# Fitting a minibinder to a YraN family protein

A phenylalanine closes the chain of the target, a YraN family protein from Marinomonas, putting an aromatic ring at its very end. This residue belongs to the site considered here, a surface formed from helix, strand and loop. The binder is a 63-residue minibinder.

Target sequence: MQRKQAQTNDLPLKKTIGNQAEKLAKLFLENENLTFIENNFLCQFGEIDLIFTDSNSIIFVEVRYRSSKSRGSAAESITLSKQRKVSKSAQYWLKKQQLELSPIRFDAILFDGEVSINNLNWIKAIF

Starting binder sequence: MELTYQLIAMFKYDNKWYFIYKVEDDDGNVSLELKDTDTEEIVPEEEAKEILSNFEIFWPYLQ

Predicted structure:
């Protein structure tokens, strides 16, 4: 019998919850008939959590998780600073793909509370 | 009057990258605005029309 609860209590819960949120968001979007391209694209300008296509556009997705206890306000918009970082990262990704003209869209998947389908909000064209 | 801006595409032209925004007013009139992705400067209307004329998908917006 393995009892590792003391060691598991020291693991960073935020990182594990973030991985779960991203995984569920990916499955949700695949079930919505979007085609997965890539996750966790990292570059010098920032990171893009998920990249999909709907056959017409490249869709860059930000996945966010917020505990219902941590803030108070439910709807939190993406800051201008984050918008710029995500836009530069998308430009860099498109450049690497050698795409000269790309319809694009920026979406968000927000989880308010537990990471579950019932708490998932898909917000299309956030900017 | 309130304008709605929606980023709809990125493209490369003459070694520069541009954002294209769809701009809609309260009456539903639609136009395009072009922004240099590096300088963040809005491209003047006549120059933007010349650049966009190279892409057939944008012709309906150029009259």
């Amino acid at each position: 019998m393995q009892r590792k609860q003391a060691q598991t209590n020291d693991l960073p819960l935020k990182k594990t919850i973030g991985n779960q949120a991203e995984k569920l968001a990916k499955l949700f979007l695949e079930n919505e008939n979007l085609t997965f391209i890539e996750n966790n694209f990292l570059c010098q300008f920032g990171e893009i959590d998920l990249i999909f296509t709907d056959s017409n556009s490249i869709i860059f997705v930000e996945v966010r998780y917020r505990s219902s206890k941590s803030r108070g306000s439910a709807a939190e918009s993406i800051t201008l600073s984050k918008q710029r970082k995500v836009s530069k990262s998308a430009q860099y990704w498109l450049k690497k793909q050698q795409l000269e003209l790309s319809p694009i869209r920026f979406d968000a998947i927000l989880f308010d509370g537990e990471v579950s389908i019932n708490n998932l909000n898909w917000i299309k064209a956030i900017f | 009057m309130e304008l709605t801006y929606q980023l709809i595409a990125m493209f490369k032209y003459d070694n520069k990258w541009y954002f294209i925004y769809k701009v809609e007013d309260d009456d539903g009139n639609v136009s395009l605005e072009l922004k240099d992705t590096d300088t963040e400067e809005i491209v003047p209307e006549e120059e933007a029309k010349e650049i966009l004329s190279n892409f057939e998908i944008f012709w309906p917006y150029l009259q």

All structures and changes in binding described here are computed, and none was measured in the lab. Each round alters the working design, meaning the best so far, and is compared with it. The starting binder has no reliable placement on the target.

## Round 1

What does glutamine in place of Leu7 do, at a position in the binder's first strand with no dependable contacts yet?

Prediction: The variant comes out behind and is dropped. Its placement is also uncertain, so contacts cannot explain the result.

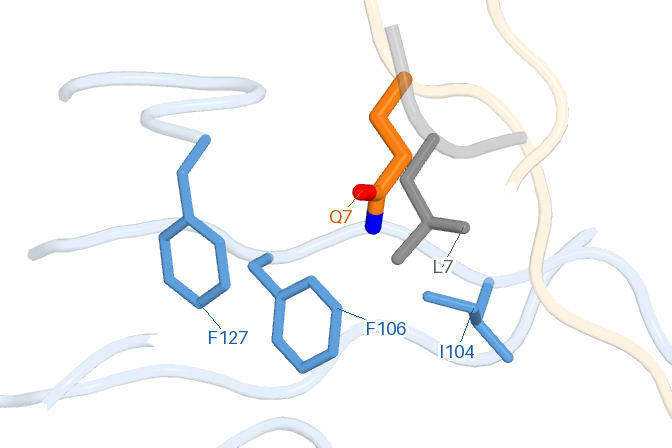
Glutamine (orange) in place of binder Leu7 (gray), with target Ile104, Phe106 and Phe127 in blue. The close-ups each come from a single predicted structure, whose polar contacts are dashed; the text follows the consensus of the predictions, so the two can differ.

## Round 2

Binder Ala9, on the same strand, also lacks assignable contacts. How does glutamine in its place fare?

Prediction: It scores below the working design, and alanine stays. Neither model is reliable enough to show why.

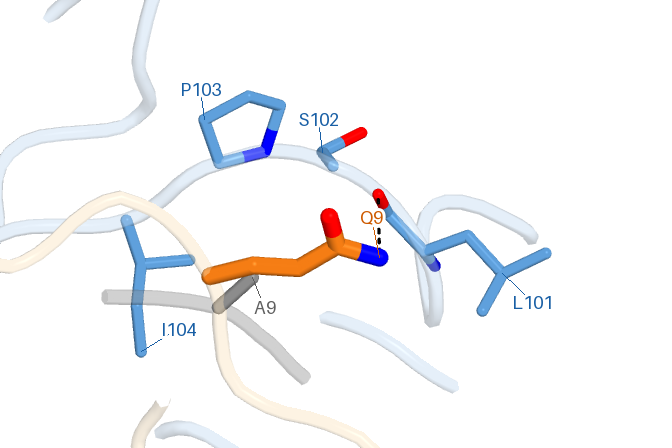
Glutamine in place of binder Ala9, with target Leu101 through Ile104.

## Round 3

What about aromatic tyrosine in place of binder Leu7, whose partners remain undefined?

Prediction: The substitution is predicted to be damaging and is set aside. The binder still has no settled position from which to read a cause.

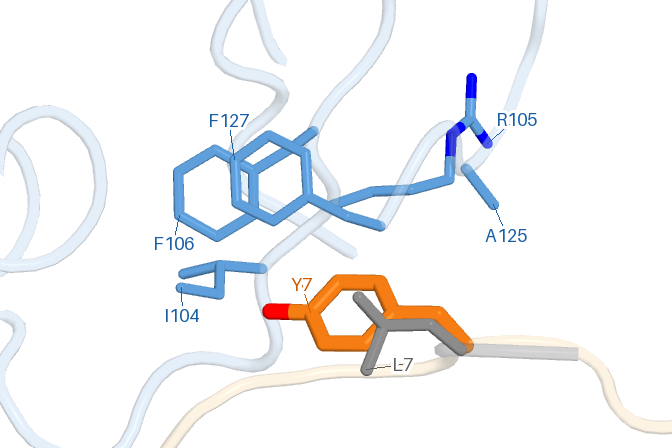
Tyrosine in place of binder Leu7, with the old binder overlaid on the new pose and target Ile104, Phe106 and Phe127 shown.

## Round 4

Binder Met10 is another first-strand residue without established partners. What follows from histidine in its place?

Prediction: Histidine comes out behind, so the starting sequence remains the working design. The placement is again too doubtful to interpret.

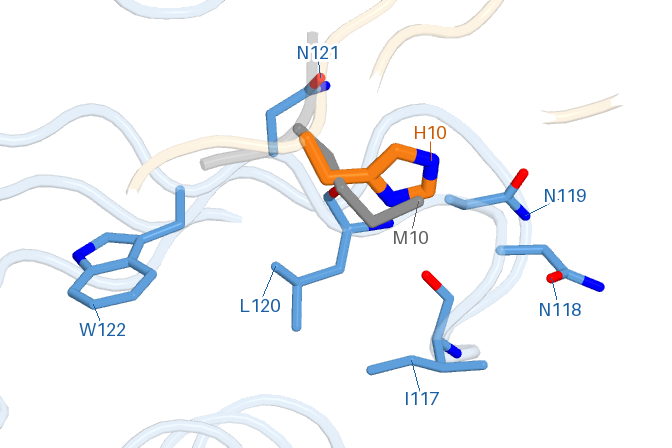
Histidine in place of binder Met10, with the old binder overlaid on the new pose and target Ile117 through Trp122 shown.

## Round 5

What happens with isoleucine in place of binder Leu7 and glutamate in place of the binder's loop residue Asp38, neither of which has defined contacts?

Prediction: The modelled interface improves greatly, and both substitutions are carried forward. The binder now takes a definite position, with Ile7 against target Ile104, Phe106 and Phe127. Binder Glu38 makes no lasting contact with the target.

Isoleucine branches close to the backbone and favors strand geometry, so it may help present the strand to this hydrophobic patch. Because the substitutions arrive together, however, neither can take the credit alone.

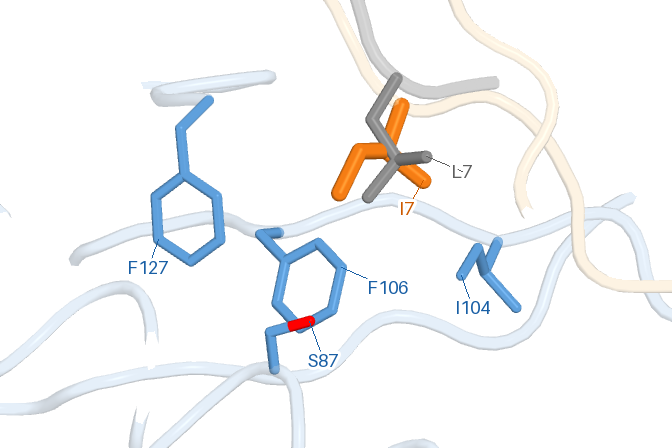
Isoleucine in place of binder Leu7, with target Ile104, Phe106 and Phe127.

## Round 6

Binder Ile7 rests on that hydrophobic patch, while Ala9 only grazes target Leu101, Ser102, Pro103 and Ile104. How do valine in place of Ile7 and serine in place of Ala9 fare together?

Prediction: The pair scores far below the working design and is discarded. The binder loses its defined placement. Valine offers less nonpolar surface and serine adds a polar hydroxyl, but their effects cannot be separated.

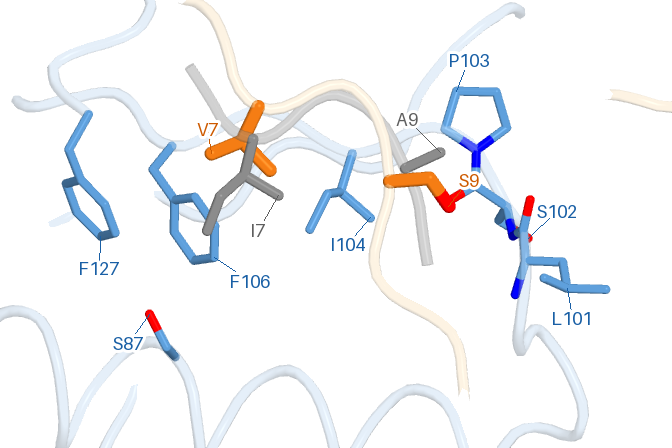
Valine and serine in place of binder Ile7 and Ala9, with target Leu101 through Ile104, Phe106 and Phe127.

## Round 7

Glu40, in a binder loop, brushes target Lys88. What does phenylalanine in its place bring?

Prediction: The modelled interface deteriorates, and glutamate is retained. The new ring lies against target Gln83 and Arg84. Binder Met10 gains contact with target Ile104, and binder Trp17 with target Gln91 and Leu94. Meanwhile, binder Phe19 leaves target Gln91 and Ile104, and binder Thr37 also leaves Gln91. The new packing apparently does not repay what is lost.

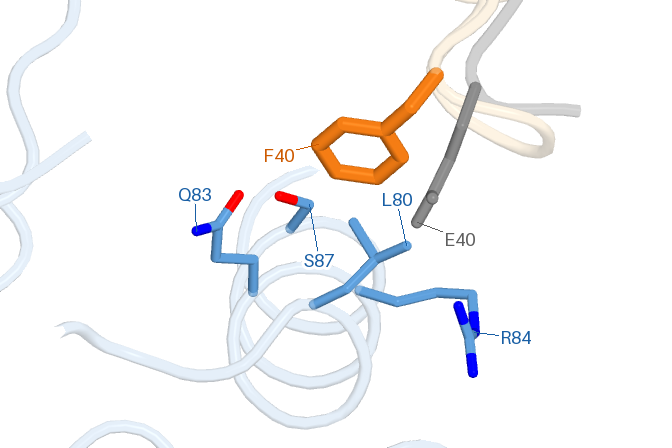
Phenylalanine in place of binder Glu40, with the old binder overlaid on the new pose and target Gln83 and Arg84 shown.

## Round 8

Binder Met10 lies against Gln91 and Leu94 of a target helix and forms a backbone hydrogen bond with target Ser102. What is the effect of phenylalanine in place of Met10?

Prediction: Predicted affinity increases sharply, and Phe10 joins the working design. It preserves those contacts and also reaches target Lys95. A broad, rigid ring probably covers the leucine and the nonpolar stretches of glutamine and lysine better than flexible methionine does.

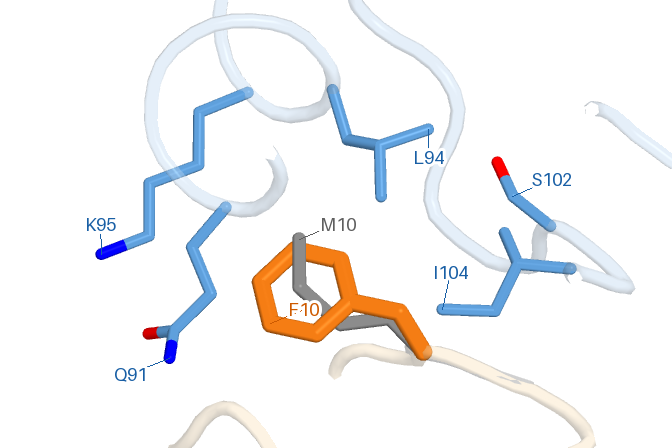
Phenylalanine in place of binder Met10, with target Gln91, Leu94, Lys95 and Ser102.

## Round 9

Binder Ile7 touches target Ile104, Phe106 and Phe127, and now shares a backbone hydrogen bond with Phe127. How does tryptophan in its place fare?

Prediction: It comes out far behind, so isoleucine stays. No dependable placement remains. The double ring may be too bulky for a spot where the two backbones approach closely.

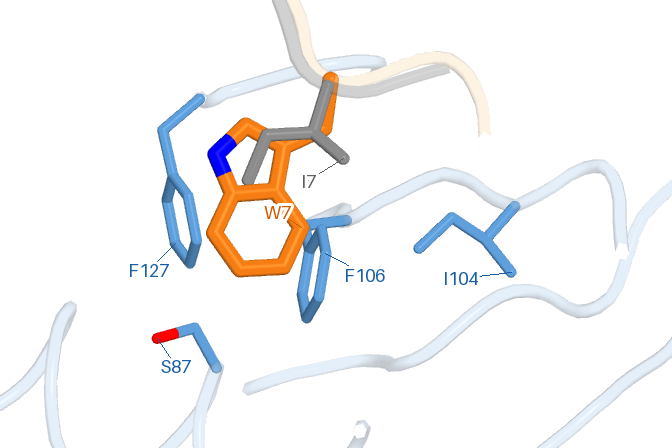
Tryptophan in place of binder Ile7, overlaid on the earlier pose with target Ile104, Phe106 and Phe127.

## Round 10

What does glutamine in place of binder Glu40 do, given the glutamate's glancing contact with target Lys88?

Prediction: The substitution is predicted to be severely damaging and is not kept. The binder's position becomes uncertain. Glutamine is similar in size but neutral, so attraction to the lysine may matter. That would also fit round 7, although so faint a contact hardly explains so large an effect.

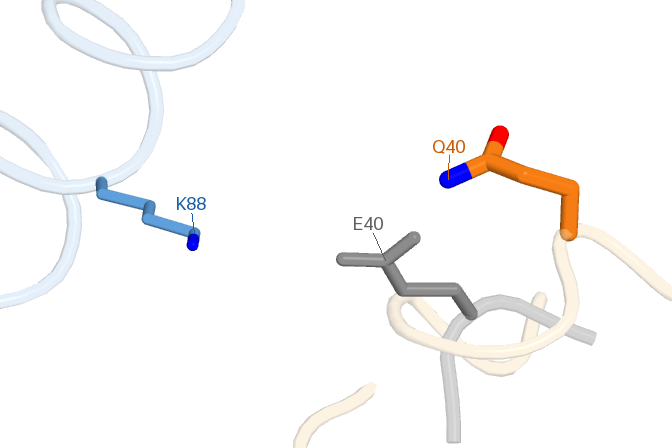
Glutamine in place of binder Glu40, with target Lys88.

## Round 11

The binder's loop residue Thr37 sits against target Gln91. What happens with lysine in its place?

Prediction: Predicted affinity decreases steeply, and threonine remains. The variant finds no convincing position. A long, positive side chain may fit poorly here, and could be repelled by target Lys95.

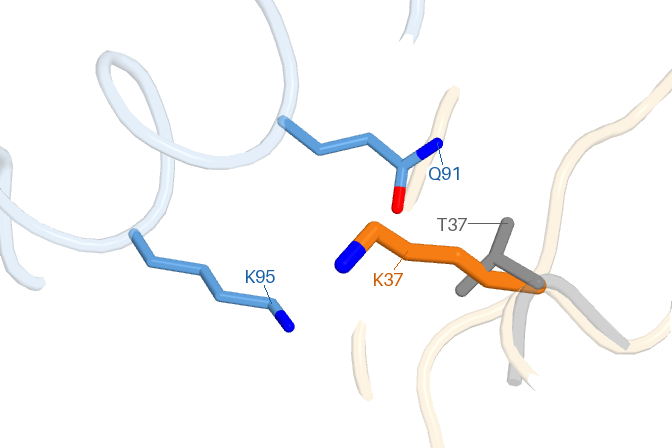
Lysine in place of binder Thr37, overlaid on the earlier pose with target Gln91 and Lys95.

## Round 12

Binder Phe10 covers target Gln91, Leu94 and Lys95, with its backbone bonded to Ser102. What follows from glutamine in place of Phe10?

Prediction: The variant scores far below the working design and is dropped. It cannot be placed with confidence. Together with the histidine result, this suggests that the helix face prefers a nonpolar partner.

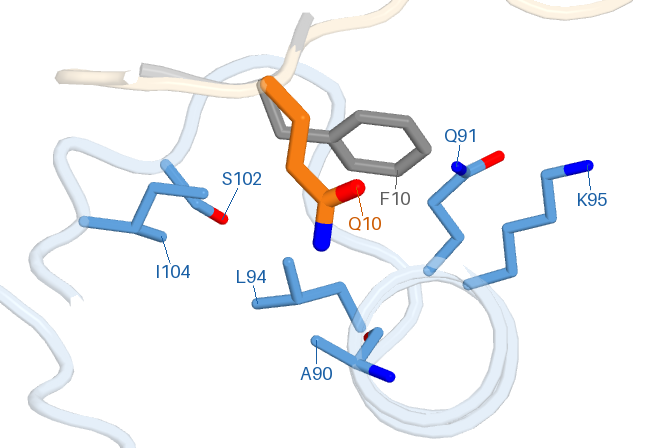
Glutamine in place of binder Phe10, overlaid on the earlier pose with target Gln91, Leu94 and Lys95.

## Round 13

Next along the binder strand, Phe11 leans on target Leu101. How does isoleucine in its place compare?

Prediction: Isoleucine comes out ahead and is carried forward. It still touches target Leu101, and Phe55, in a binder loop, now does too. The smaller side chain may leave room for the binder to close around the leucine.

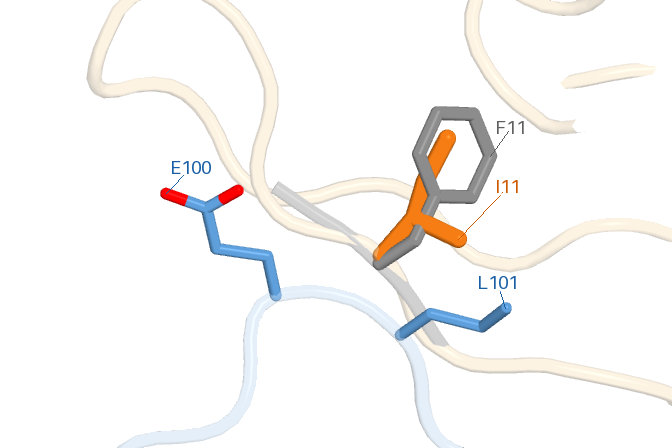
Isoleucine in place of binder Phe11, with target Glu100 and Leu101.

## Round 14

Binder Phe10 spans target Gln91, Leu94 and Lys95, whereas Lys16, in the binder's second strand, has no persistent target partner. What comes of isoleucine in place of Phe10 with asparagine in place of Lys16?

Prediction: The modelled interface deteriorates greatly, and neither is kept. Ile10 holds on to target Gln91 and Leu94 and the backbone bond to Ser102, but misses Lys95. Binder Asn16 has no steady partner either. Isoleucine's shorter reach is a plausible cause, though the asparagine may contribute.

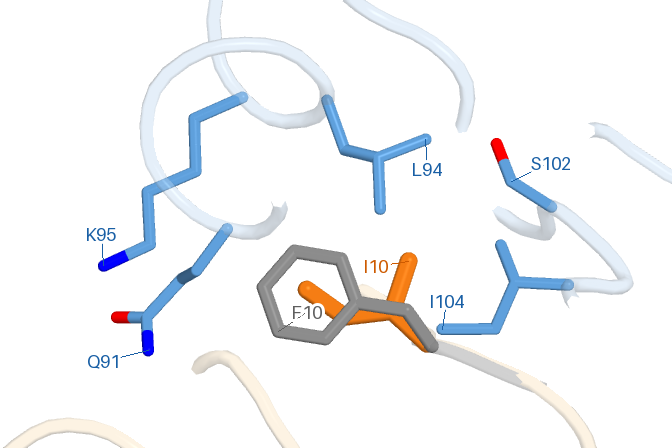
Isoleucine in place of binder Phe10, with target Gln91, Leu94 and Lys95.

## Round 15

Binder Ala9 makes only light contact with target Leu101 through Ile104. What does glycine in its place do?

Prediction: Glycine falls far behind in the prediction, so alanine stays. The binder shifts on the target, and Gly9 has no stable contact. Glycine's flexibility may loosen a strand whose neighboring backbone groups bond to the target.

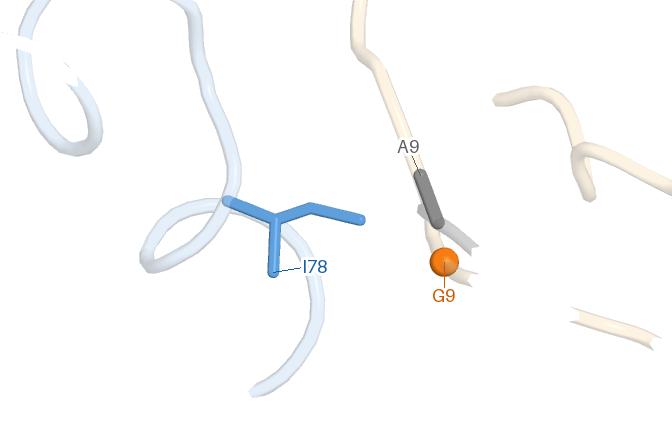
Glycine in place of binder Ala9, with the old binder overlaid on the new pose and target Ile78 shown.

## Round 16

Binder Ala9 skims the target strand, while binder Lys12 touches target Glu100 and shares a backbone hydrogen bond with it. What about arginine in place of both Ala9 and Lys12?

Prediction: The pair is predicted to be highly damaging and is rejected. The binder's placement is no longer reliable. Crowding at position 9 would agree with the glutamine result in round 2, but the change at position 12 could also be responsible.

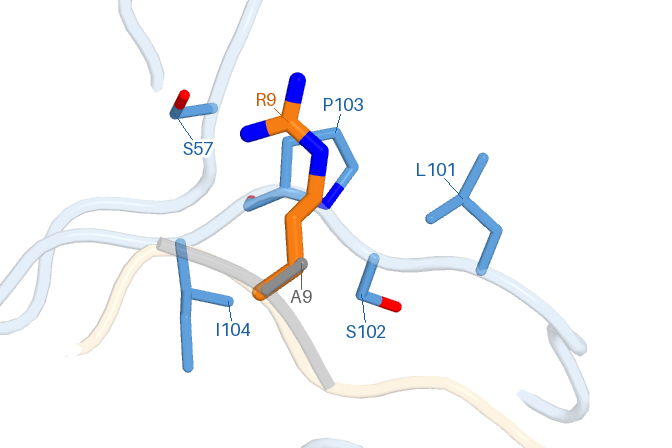
Arginine in place of binder Ala9, overlaid on the earlier pose with target Leu101 through Ile104.

## Round 17

How does alanine in place of binder Ile7 fare, where isoleucine meets target Ile104, Phe106 and Phe127?

Prediction: Alanine is predicted to be tolerated, scoring about level, and the working design keeps Ile7. Ala7 packs against only target Phe106 but preserves the backbone bond to Phe127.

Elsewhere, binder Gln6 gains a hydrogen bond to the backbone of target Ala125, binder Phe10 reaches target Ile104, and binder Phe19 reaches target Phe106. Binder Thr37 loses a hydrogen bond to target Gln91. The neighbors seem to compensate for the smaller side chain.

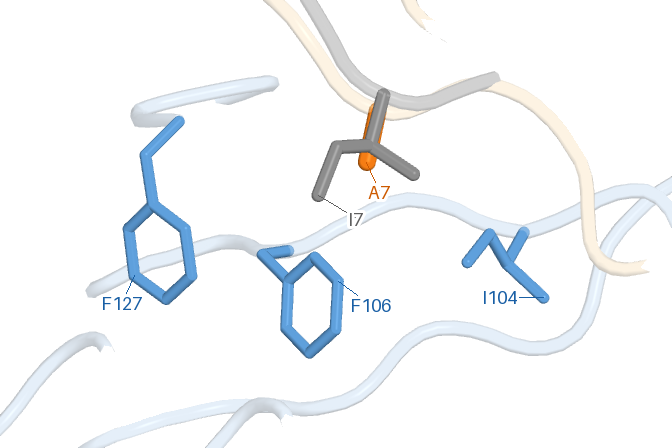
Alanine in place of binder Ile7, with target Ile104, Phe106 and Phe127.

## Round 18

Trp17, in the binder's second strand, rests against target Lys95. What is the effect of tyrosine in its place?

Prediction: Predicted affinity decreases greatly, and tryptophan is retained. The variant has no trustworthy placement. Tryptophan's wider ring system may cover the lysine side chain in a way that tyrosine cannot.

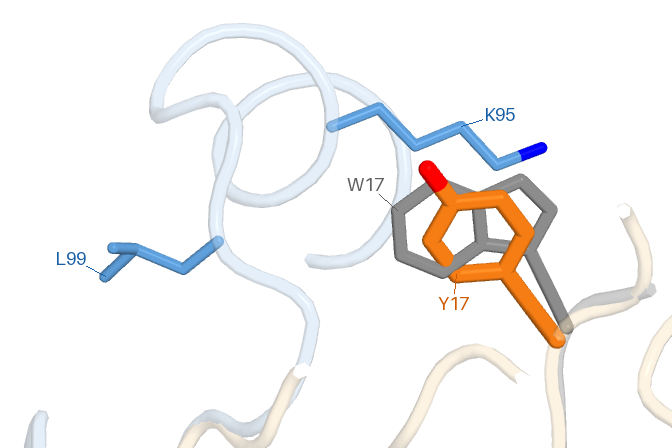
Tyrosine in place of binder Trp17, overlaid on the earlier pose with target Lys95 and Leu99.

## The resulting design

The best design overall emerges from round 13 and carries Ile7, Phe10, Ile11 and Glu38. It comes out far ahead of the start in the prediction, with a confidently modelled interface.

Final binder sequence: MELTYQIIAFIKYDNKWYFIYKVEDDDGNVSLELKDTETEEIVPEEEAKEILSNFEIFWPYLQ

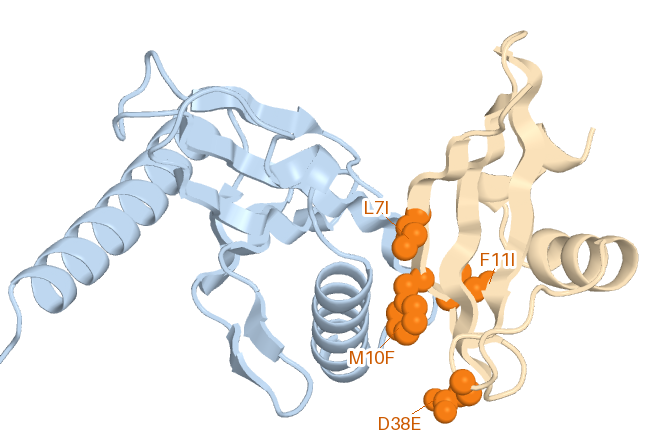
The whole final complex, with the target pale blue, the binder pale orange and side chains that differ from the start as orange spheres.

## What this target wants from a binder

The predictions favor a binder strand that pairs with the target backbone. Binder residues 7, 8, 10 and 12 form backbone hydrogen bonds with target Phe127, Ile104, Ser102 and Glu100, respectively.

Along that strand, they favor phenylalanine at position 10, spanning target Gln91, Leu94 and Lys95, and isoleucine at position 11, which joins binder Phe55, Ile57 and Phe58 around target Leu101. Binder position 7 accepts isoleucine or, in the final setting, alanine. At position 9, no variant matches alanine.

Beyond the strand, the models favor keeping binder Trp17 against target Lys95, the small polar Thr37 hydrogen-bonded to target Gln91, and the acidic Glu40 near target Lys88. Binder Phe19 adds packing against target Ser87, Gln91 and Ile104, though no substitution tests it.

The predictions argue against large rings or glutamine at binder position 7, glycine or long side chains at 9, polar residues at 10, a smaller ring at 17, lysine at 37 and loss of the negative charge at 40.